Mutations in a minibinder designed against a bacterial 5'-deoxynucleotidase

The target is a bacterial 5'-deoxynucleotidase.

Target sequence: MDRIAEFLFEAMLLKRIHRTGYQFLGPGKESVAEHTFGVLCIAWTLAELSPHAKKGRLLAMCLFHDLPEARMGDLNAVQKQYVAANEKLAVEHMARGLPFGSDIQELIDEFNARETLEARLANDADQLAFLLDLKSLSDMGYAAPEKWAGHVKARLKTDAGISLAQSIEETEWDSWWLKIFIDSSGGLQ

Starting binder sequence: SSEKRQSGEIVKKRLMEKLGLSEEEAAEVVEEARRIAVKKLGLEYDPEKDLDEDVEEFGESPLIFFAHYTQALITALFRFLAEKS

Predicted starting complex, target first:
């Protein structure tokens, strides 16, 4: 029971660990936990678009995929050219003494391998979270995101992920809430 | 950046085109949303500045600023509608 509580304190640190991937788009303060929430929302959608996917396993994989960053921090693509984190050791130490530790290790290993349908969908959920951010910036007049959107789309691994990316790019950032007022405008004179 | 982002003009155009607001009405909503957002973020509202300058003064992620500005737009639109009814 004490080891499980330790694990929970470790997981909550993700609320304080900042993502580094937006540094080249401007200053950013998205935490790993905030990113994970967005990925889970997208993973739910991808699971609904992929009826053969094991939804529970997909969501669990997405929930835990960045958990090792509690020990390693978040390294962006540039940093990874110069720094090699020992993720295997971090996951082993995190899992040690937990009754469900081997399950977490398997989920992270499966995510990193990107071979199963669920791992490929989890990859796409992670990429689409970034695409949503790029689309939001583009819709507000930032020009630089178009190149990065191309790179994101090139990394998608599933038909569901590709279809959702197209829908994201065709949807304006304000359309979901602007509709509240469109139906009312005829009566507002 | 000093490039021509013009986020405030983009929003104003969207309000005019989608909601049928006049230019004055859309500008009023854009400015009210600026007041709400900068206050919530601990910044000073300056009528001589625009939305892009607010984002620059905020000094953090534009995505965070625009998330708060979206909430402010929704609030400003409800206030605008309440005043017209």
């Amino acid at each position: 029971m004490d080891r499980i509580a330790e694990f929970l304190f470790e997981a909550m640190l993700l609320k304080r660990i900042h993502r580094t991937g937006y540094q080249f788009l401007g200053p950013g303060k998205e935490s790993v936990a905030e990113h994970t929430f967005g990925v889970l929302c997208i993973a739910w959608t991808l699971a609904e678009l992929s009826p053969h996917a094991k939804k529970g396993r997909l969501l669990a994989m997405c929930l835990f995929h960045d958990l090792p960053e509690a020990r390693m921090g978040d390294l962006n693509a540039v940093q990874k050219q110069y720094v090699a984190a020992n993720e295997k050791l971090a996951v082993e130490h995190m899992a040690r003494g937990l009754p469900f530790g081997s399950d977490i290790q398997e989920l992270i290993d499966e995510f990193n391998a990107r071979e199963t349908l669920e791992a490929r969908l989890a990859n796409d959920a992670d990429q689409l979270a970034f695409l949503l951010d790029l689309k939001s910036l583009s819709d507000m007049g930032y020009a630089a995101p178009e190149k990065w959107a191309g790179h994101v789309k090139a990394r998608l691994k599933t038909d569901a992920g590709i279809s959702l990316a197209q829908s994201i790019e065709e949807t304006e950032w304000d359309s979901w809430w602007l509709k509240i007022f469109i139906d009312s405008s005829g009566g507002l004179q | 950046s000093s490039e021509k982002r013009q986020s405030g003009e983009i929003v104003k155009k969207r309000l005019m085109e989608k909601l049928g607001l006049s230019e004055e009405e859309a500008a009023e909503v854009v400015e009210e949303a600026r007041r709400i957002a900068v206050k919530k973020l601990g910044l000073e509202y300056d009528p001589e500045k625009d939305l892009d300058e607010d984002v620059e003064e905020f000094g953090e992620s534009p995505l965070i600023f625009f998330a708060h500005y979206t909430q402010a737009l929704i609030t400003a639109l409800f206030r605008f509608l309440a005043e017209k009814s």

Every structure and every statement about binding here comes from calculation, not from experiment.

The first mutant, F66V, changes a residue in the binder's fourth helix that packs against the target's Met140 and Tyr142. Computed binding goes down, and the starting sequence remains the working design. The mutant cannot be placed reliably on the target, so its contacts are unknown. Valine may be too short to fill the space the ring occupies.

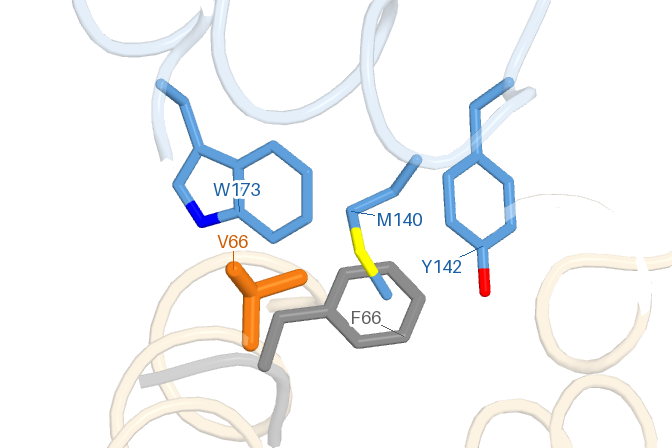
F66V near the target's Met140, Tyr142 and Trp173, with the old side chain in gray, the new one in orange and target residues in blue. In every panel, a dashed line is a polar contact in that particular model; only those that persist from model to model count as bonds in the text.

R14W replaces an arginine in the first helix that lies against the target's Glu172 and forms a salt bridge with Asp174. The calculation strongly disfavors it. No dependable binding geometry emerges, plausibly because this acidic loop loses its positively charged partner.

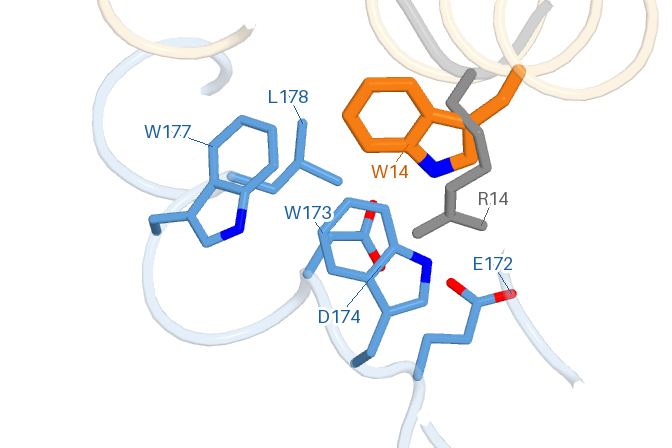
R14W near the target's Glu172, Trp173 and Asp174.

Binder Leu19, also in the first helix, rests on the target's Leu178, Phe181 and Ile182. With L19N, computed binding falls sharply. The mutant's placement is uncertain, but a polar amide is probably a poor match for this hydrophobic patch.

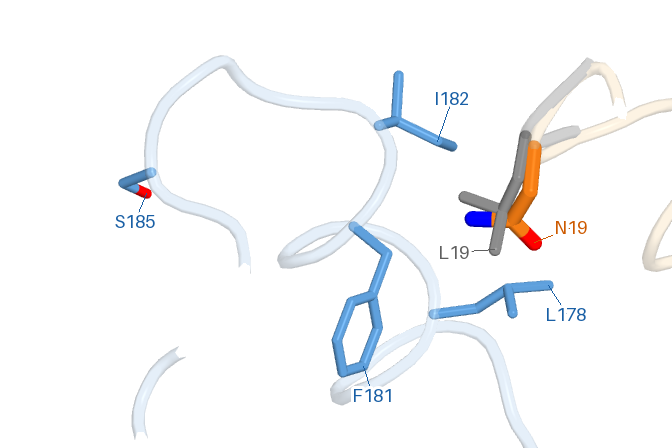
L19N near the target's Leu178, Phe181 and Ile182.

L81R alters a leucine near the end of the fourth helix that contacts the target's Phe181 and Leu188. The calculation favors this mutant, which becomes the working design. Arg81 hydrogen bonds to the backbone of target Ile180, while binder Phe66 gains contact with target Leu137 and binder Phe78 with Ile180. A long side chain with a hydrogen-bonding tip seems to suit this edge of the interface, where backbone oxygens are within reach.

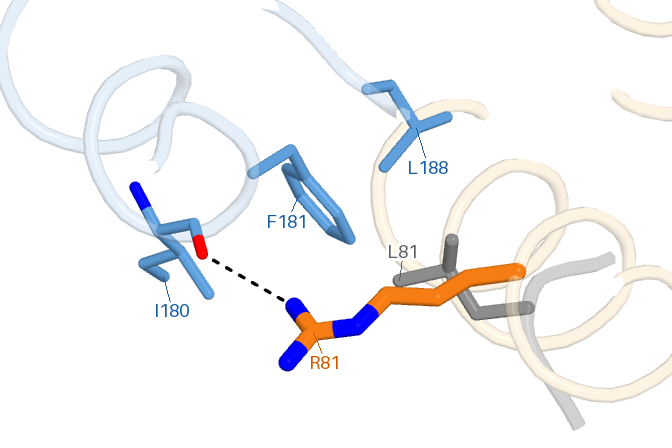
L81R near the target's Ile180, Phe181 and Leu188.

In the working design, the binder's loop residue Leu21 touches the target's Leu188. L21M leaves computed binding essentially unchanged and is not kept. The methionine makes no lasting contact with the target, which suggests that the leucine's contact contributes little.

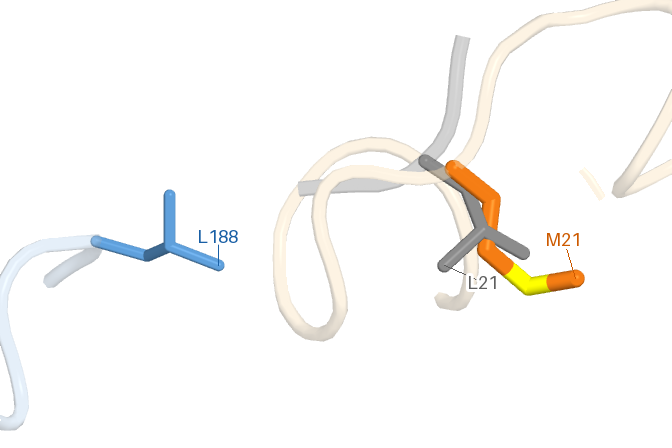
L21M near the target's Leu188.

L15F enlarges a residue in the first helix that only grazes the target's Leu178. Computed binding goes up, and the mutation joins the working design. Phe15 packs against both Trp177 and Leu178 of the target. Binder Arg14 also gains packing with target Asp174 and Leu178, and binder Tyr69 with Met140. The ring likely fills hydrophobic space that leucine leaves open.

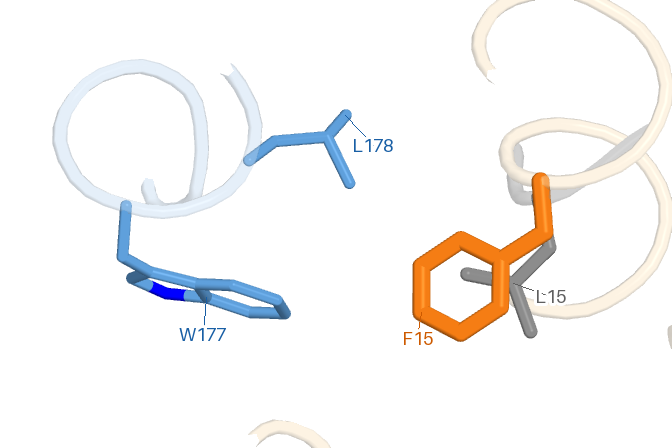
L15F near the target's Trp177 and Leu178.

The next mutant combines S2E, A37V and F78R. Binder Ser2 and Ala37 have no steady target contact, whereas Phe78, in the fourth helix, packs on the target's Ile180 and Phe181. The combination is strongly disfavored by the calculation. Glu2 and Val37 stay clear of the target, and Arg78 retains only Phe181. Elsewhere, binder Arg5, Ser7 and Pro62 lose their packing with target Tyr142, Met140 and Leu137, respectively. That loosening may explain the drop, but it cannot be assigned to any one mutation.

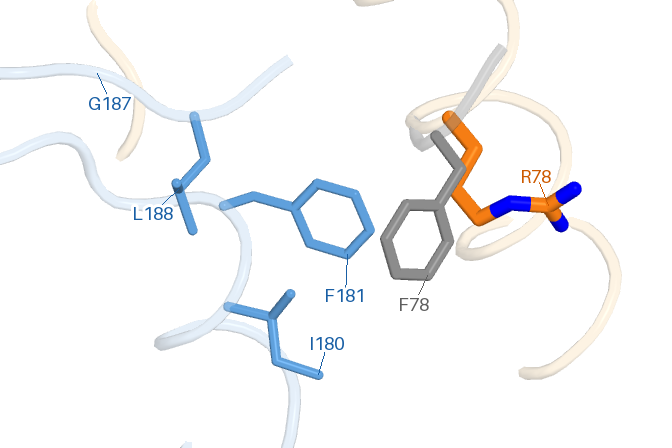
F78R near the target's Ile180, Phe181 and Leu188.

G59I, I74F and R81L are made together. The binder's loop residue Gly59 brushes the target's Pro27, Ile74 packs on Trp177, and Arg81 now lies against Phe181. Computed binding drops steeply. Ile59 still only skims Pro27, Phe74 reaches both Trp177 and Phe181, and Leu81 touches Phe181, Gly186 and Leu188. New hydrogen bonds link binder Ser7 to the target's Gly141 backbone and binder Thr70 to Trp173, but binder Arg5, Ser7 and Arg14 lose packing with Gly141, Met140 and Leu178. Undoing the favored L81R may contribute, although the other mutations could also be responsible.

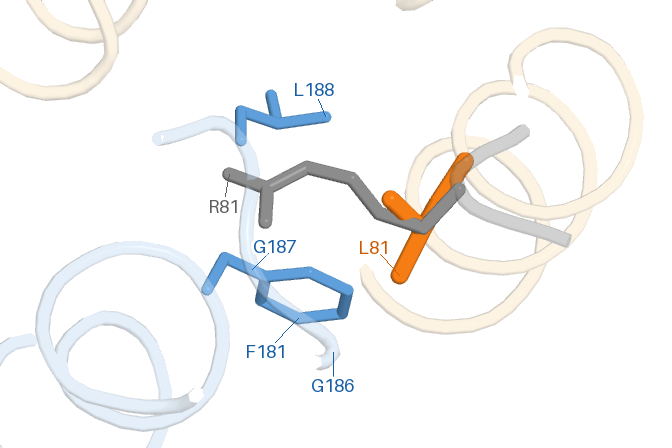
R81L near the target's Phe181, Gly186 and Leu188.

L73S shortens a residue in the fourth helix that packs on the target's Trp177. The calculation disfavors the change. Ser73 still touches the tryptophan, but binder Arg14 loses packing with target Asp174 and Leu178, and binder Tyr69 leaves Met140. A small polar side chain probably covers the indole ring poorly and gives neighboring contacts less support.

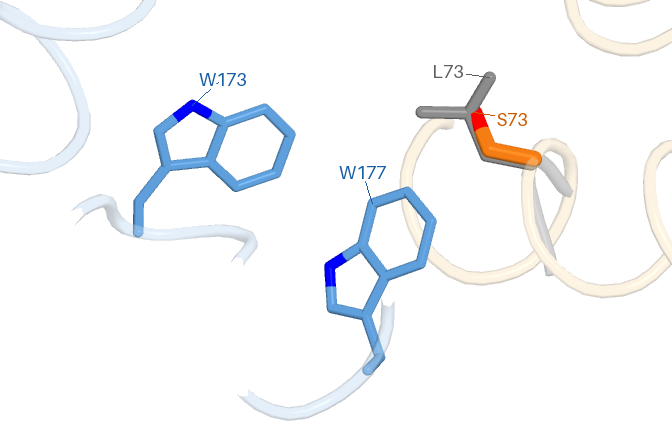
L73S near the target's Trp173 and Trp177.

R14M returns to the binder arginine that bridges to the target's Asp174 and now packs against Glu172, Asp174 and Leu178. Computed binding goes down by a wide margin. Met14 touches Trp173 and Asp174 but cannot form a salt bridge. Binder Lys18 pairs with target Glu172 and binder Thr70 hydrogen bonds to Trp173, while binder Arg5 and Ser7 lose packing along the target's Met140 to Tyr142. Together with R14W, this suggests that the position needs its positive charge, since neither an aromatic nor a flexible neutral side chain stands in for it.

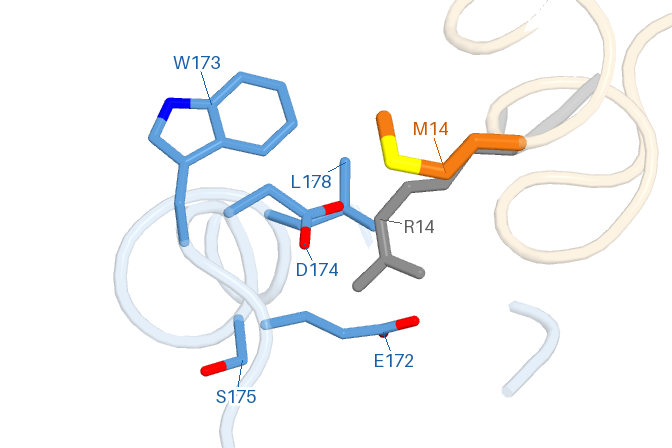
R14M near the target's Glu172, Trp173, Asp174 and Leu178.

Another mutant carries Q6G, A37V and F78R. The binder's loop residue Gln6 and its second-helix residue Ala37 make no regular target contact, and Phe78 rests on the target's Ile180 and Phe181. This set is favored by the calculation, and all three mutations enter the working design. Gly6 and Val37 remain off the interface, Arg78 packs on Phe181, and a backbone hydrogen bond between binder Ser61 and target Pro27 disappears. These contacts do not explain the gain. The mutant differs from the earlier one with A37V and F78R only in having Q6G instead of S2E, so the binder's N-terminal loop appears to matter, though either change could account for the difference.

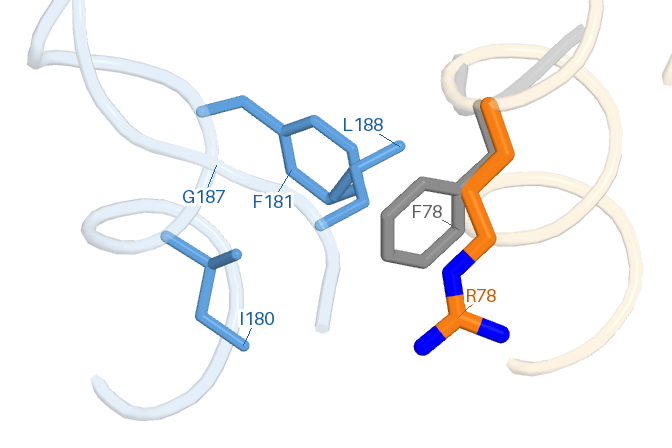
F78R near the target's Ile180, Phe181 and Gly187.

E60D, L63V and L77I are each chemically conservative. The binder's loop residue Glu60 forms a salt bridge with the target's Lys29, Leu63 packs on Asp133 and Leu137, and Leu77 lies on Phe181. Together they lower computed binding. Asp60 still touches Lys29 but trades the salt bridge for a hydrogen bond to its backbone. Val63 keeps the same partners, and Ile77 adds Trp177. The lost charge pair is one possible cause, and placing beta-branched residues in a helix is another.

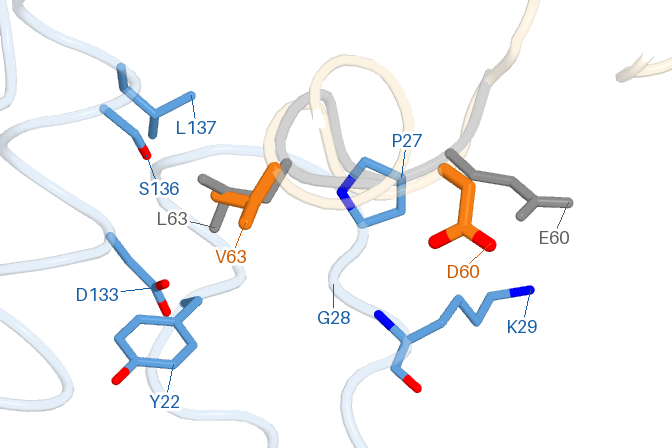
L63V and E60D near the target's Lys29, Asp133 and Leu137.

K39E reverses the charge of a residue in the second helix that has no persistent target contact. The calculation shows no clear preference, and Lys39 is retained. Glu39 also stays away from the target, which probably explains why its charge matters so little.

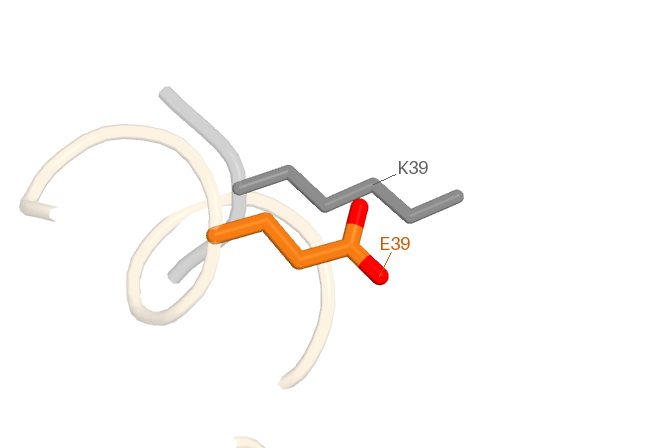
K39E, with no target residue close enough to be drawn.

F15L, V30A and R78E form the next mutant. Binder Phe15 packs on the target's Trp177 and Leu178, Val30 lies away from the interface, and Arg78 contacts Phe181. Computed binding goes down. Leu15 and Ala30 have no steady target contact, while Glu78 stays on Phe181. Binder Leu19 and Phe80 pick up target Leu188, but binder Val11 leaves Met140, Arg14 loses packing with Asp174, and the salt bridge from binder Glu60 to Lys29 breaks. The result fits the earlier benefit of Phe15, without isolating it.

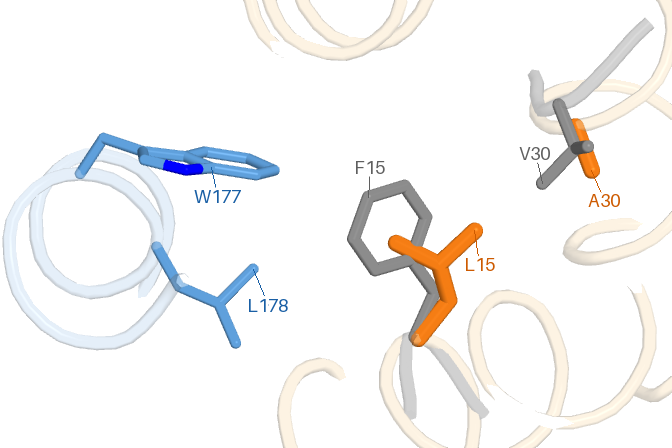
F15L and V30A, with the target's Trp177 and Leu178.

L77H changes a leucine in the fourth helix that sits against the target's Phe181. The mutant is heavily disfavored by the calculation. His77 keeps that contact, but the salt bridge between binder Glu60 and target Lys29 is lost. A polar ring may fit poorly on this hydrophobic surface and shift the binder enough to affect distant contacts.

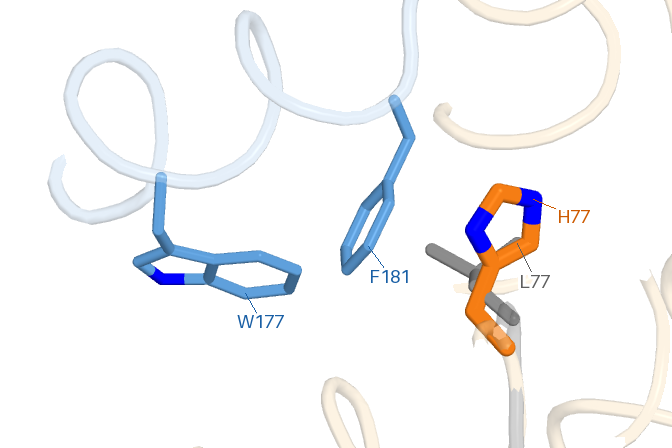
L77H near the target's Trp177 and Phe181.

F66Y, L73I and L77Y all fall in the fourth helix. Binder Phe66 packs on the target's Leu137, Met140 and Tyr142, Leu73 on Trp177, and Leu77 on Phe181. Computed binding falls markedly, and the working design stands. The modelled complex is too uncertain to yield contacts. Added hydroxyl groups and altered shapes may disrupt close hydrophobic packing, but the individual effects cannot be separated.

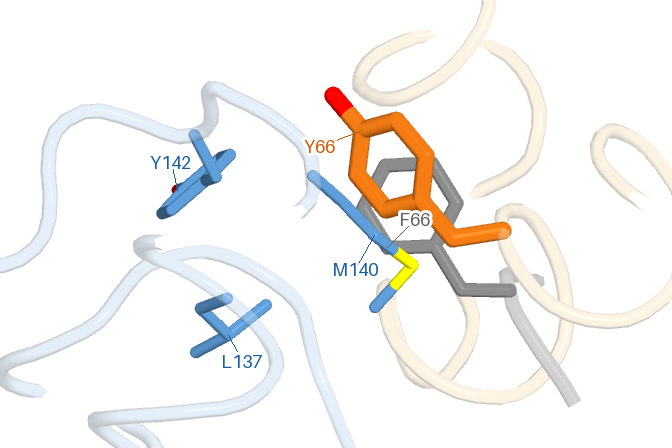
F66Y near the target's Leu137, Met140 and Tyr142.

The best design overall carries Q6G, L15F, A37V, F78R and L81R. Its computed binding is far above that of the starting sequence, and its interface is predicted with confidence.

Final binder sequence: SSEKRGSGEIVKKRFMEKLGLSEEEAAEVVEEARRIVVKKLGLEYDPEKDLDEDVEEFGESPLIFFAHYTQALITALRRFRAEKS

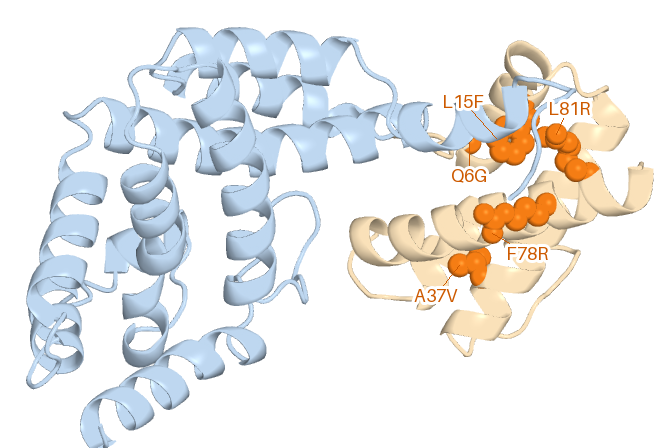
The final complex, with the target in pale blue, the binder in pale orange and side chains that differ from the start as orange spheres.

The predictions favor a binder that covers two hydrophobic regions of this target. The surface formed by Trp177, Leu178, Phe181 and Ile182 is best met by phenylalanine at binder position 15 and leucines at 19, 73 and 77, alongside Ile74. The region around Leu137, Met140 and Tyr142 takes phenylalanine at binder position 66, supported by Ile10, Val11, Pro62 and Leu63.

Around this core, the calculation prefers arginine at binder position 14, which in the final model forms salt bridges with the target's Glu172 and Asp174. It also prefers arginine at 81, which there packs on target Phe181 and hydrogen bonds to its backbone. Glutamate at 60, paired with target Lys29, appears worth keeping, although it is never changed alone. Binder positions 21 and 39 tolerate the substitutions tried, whereas the N-terminal loop deserves care even where it misses the target. The changes to avoid, on these predictions, are neutral residues at 14, a small side chain at 66, and polar residues at 19, 73 or 77.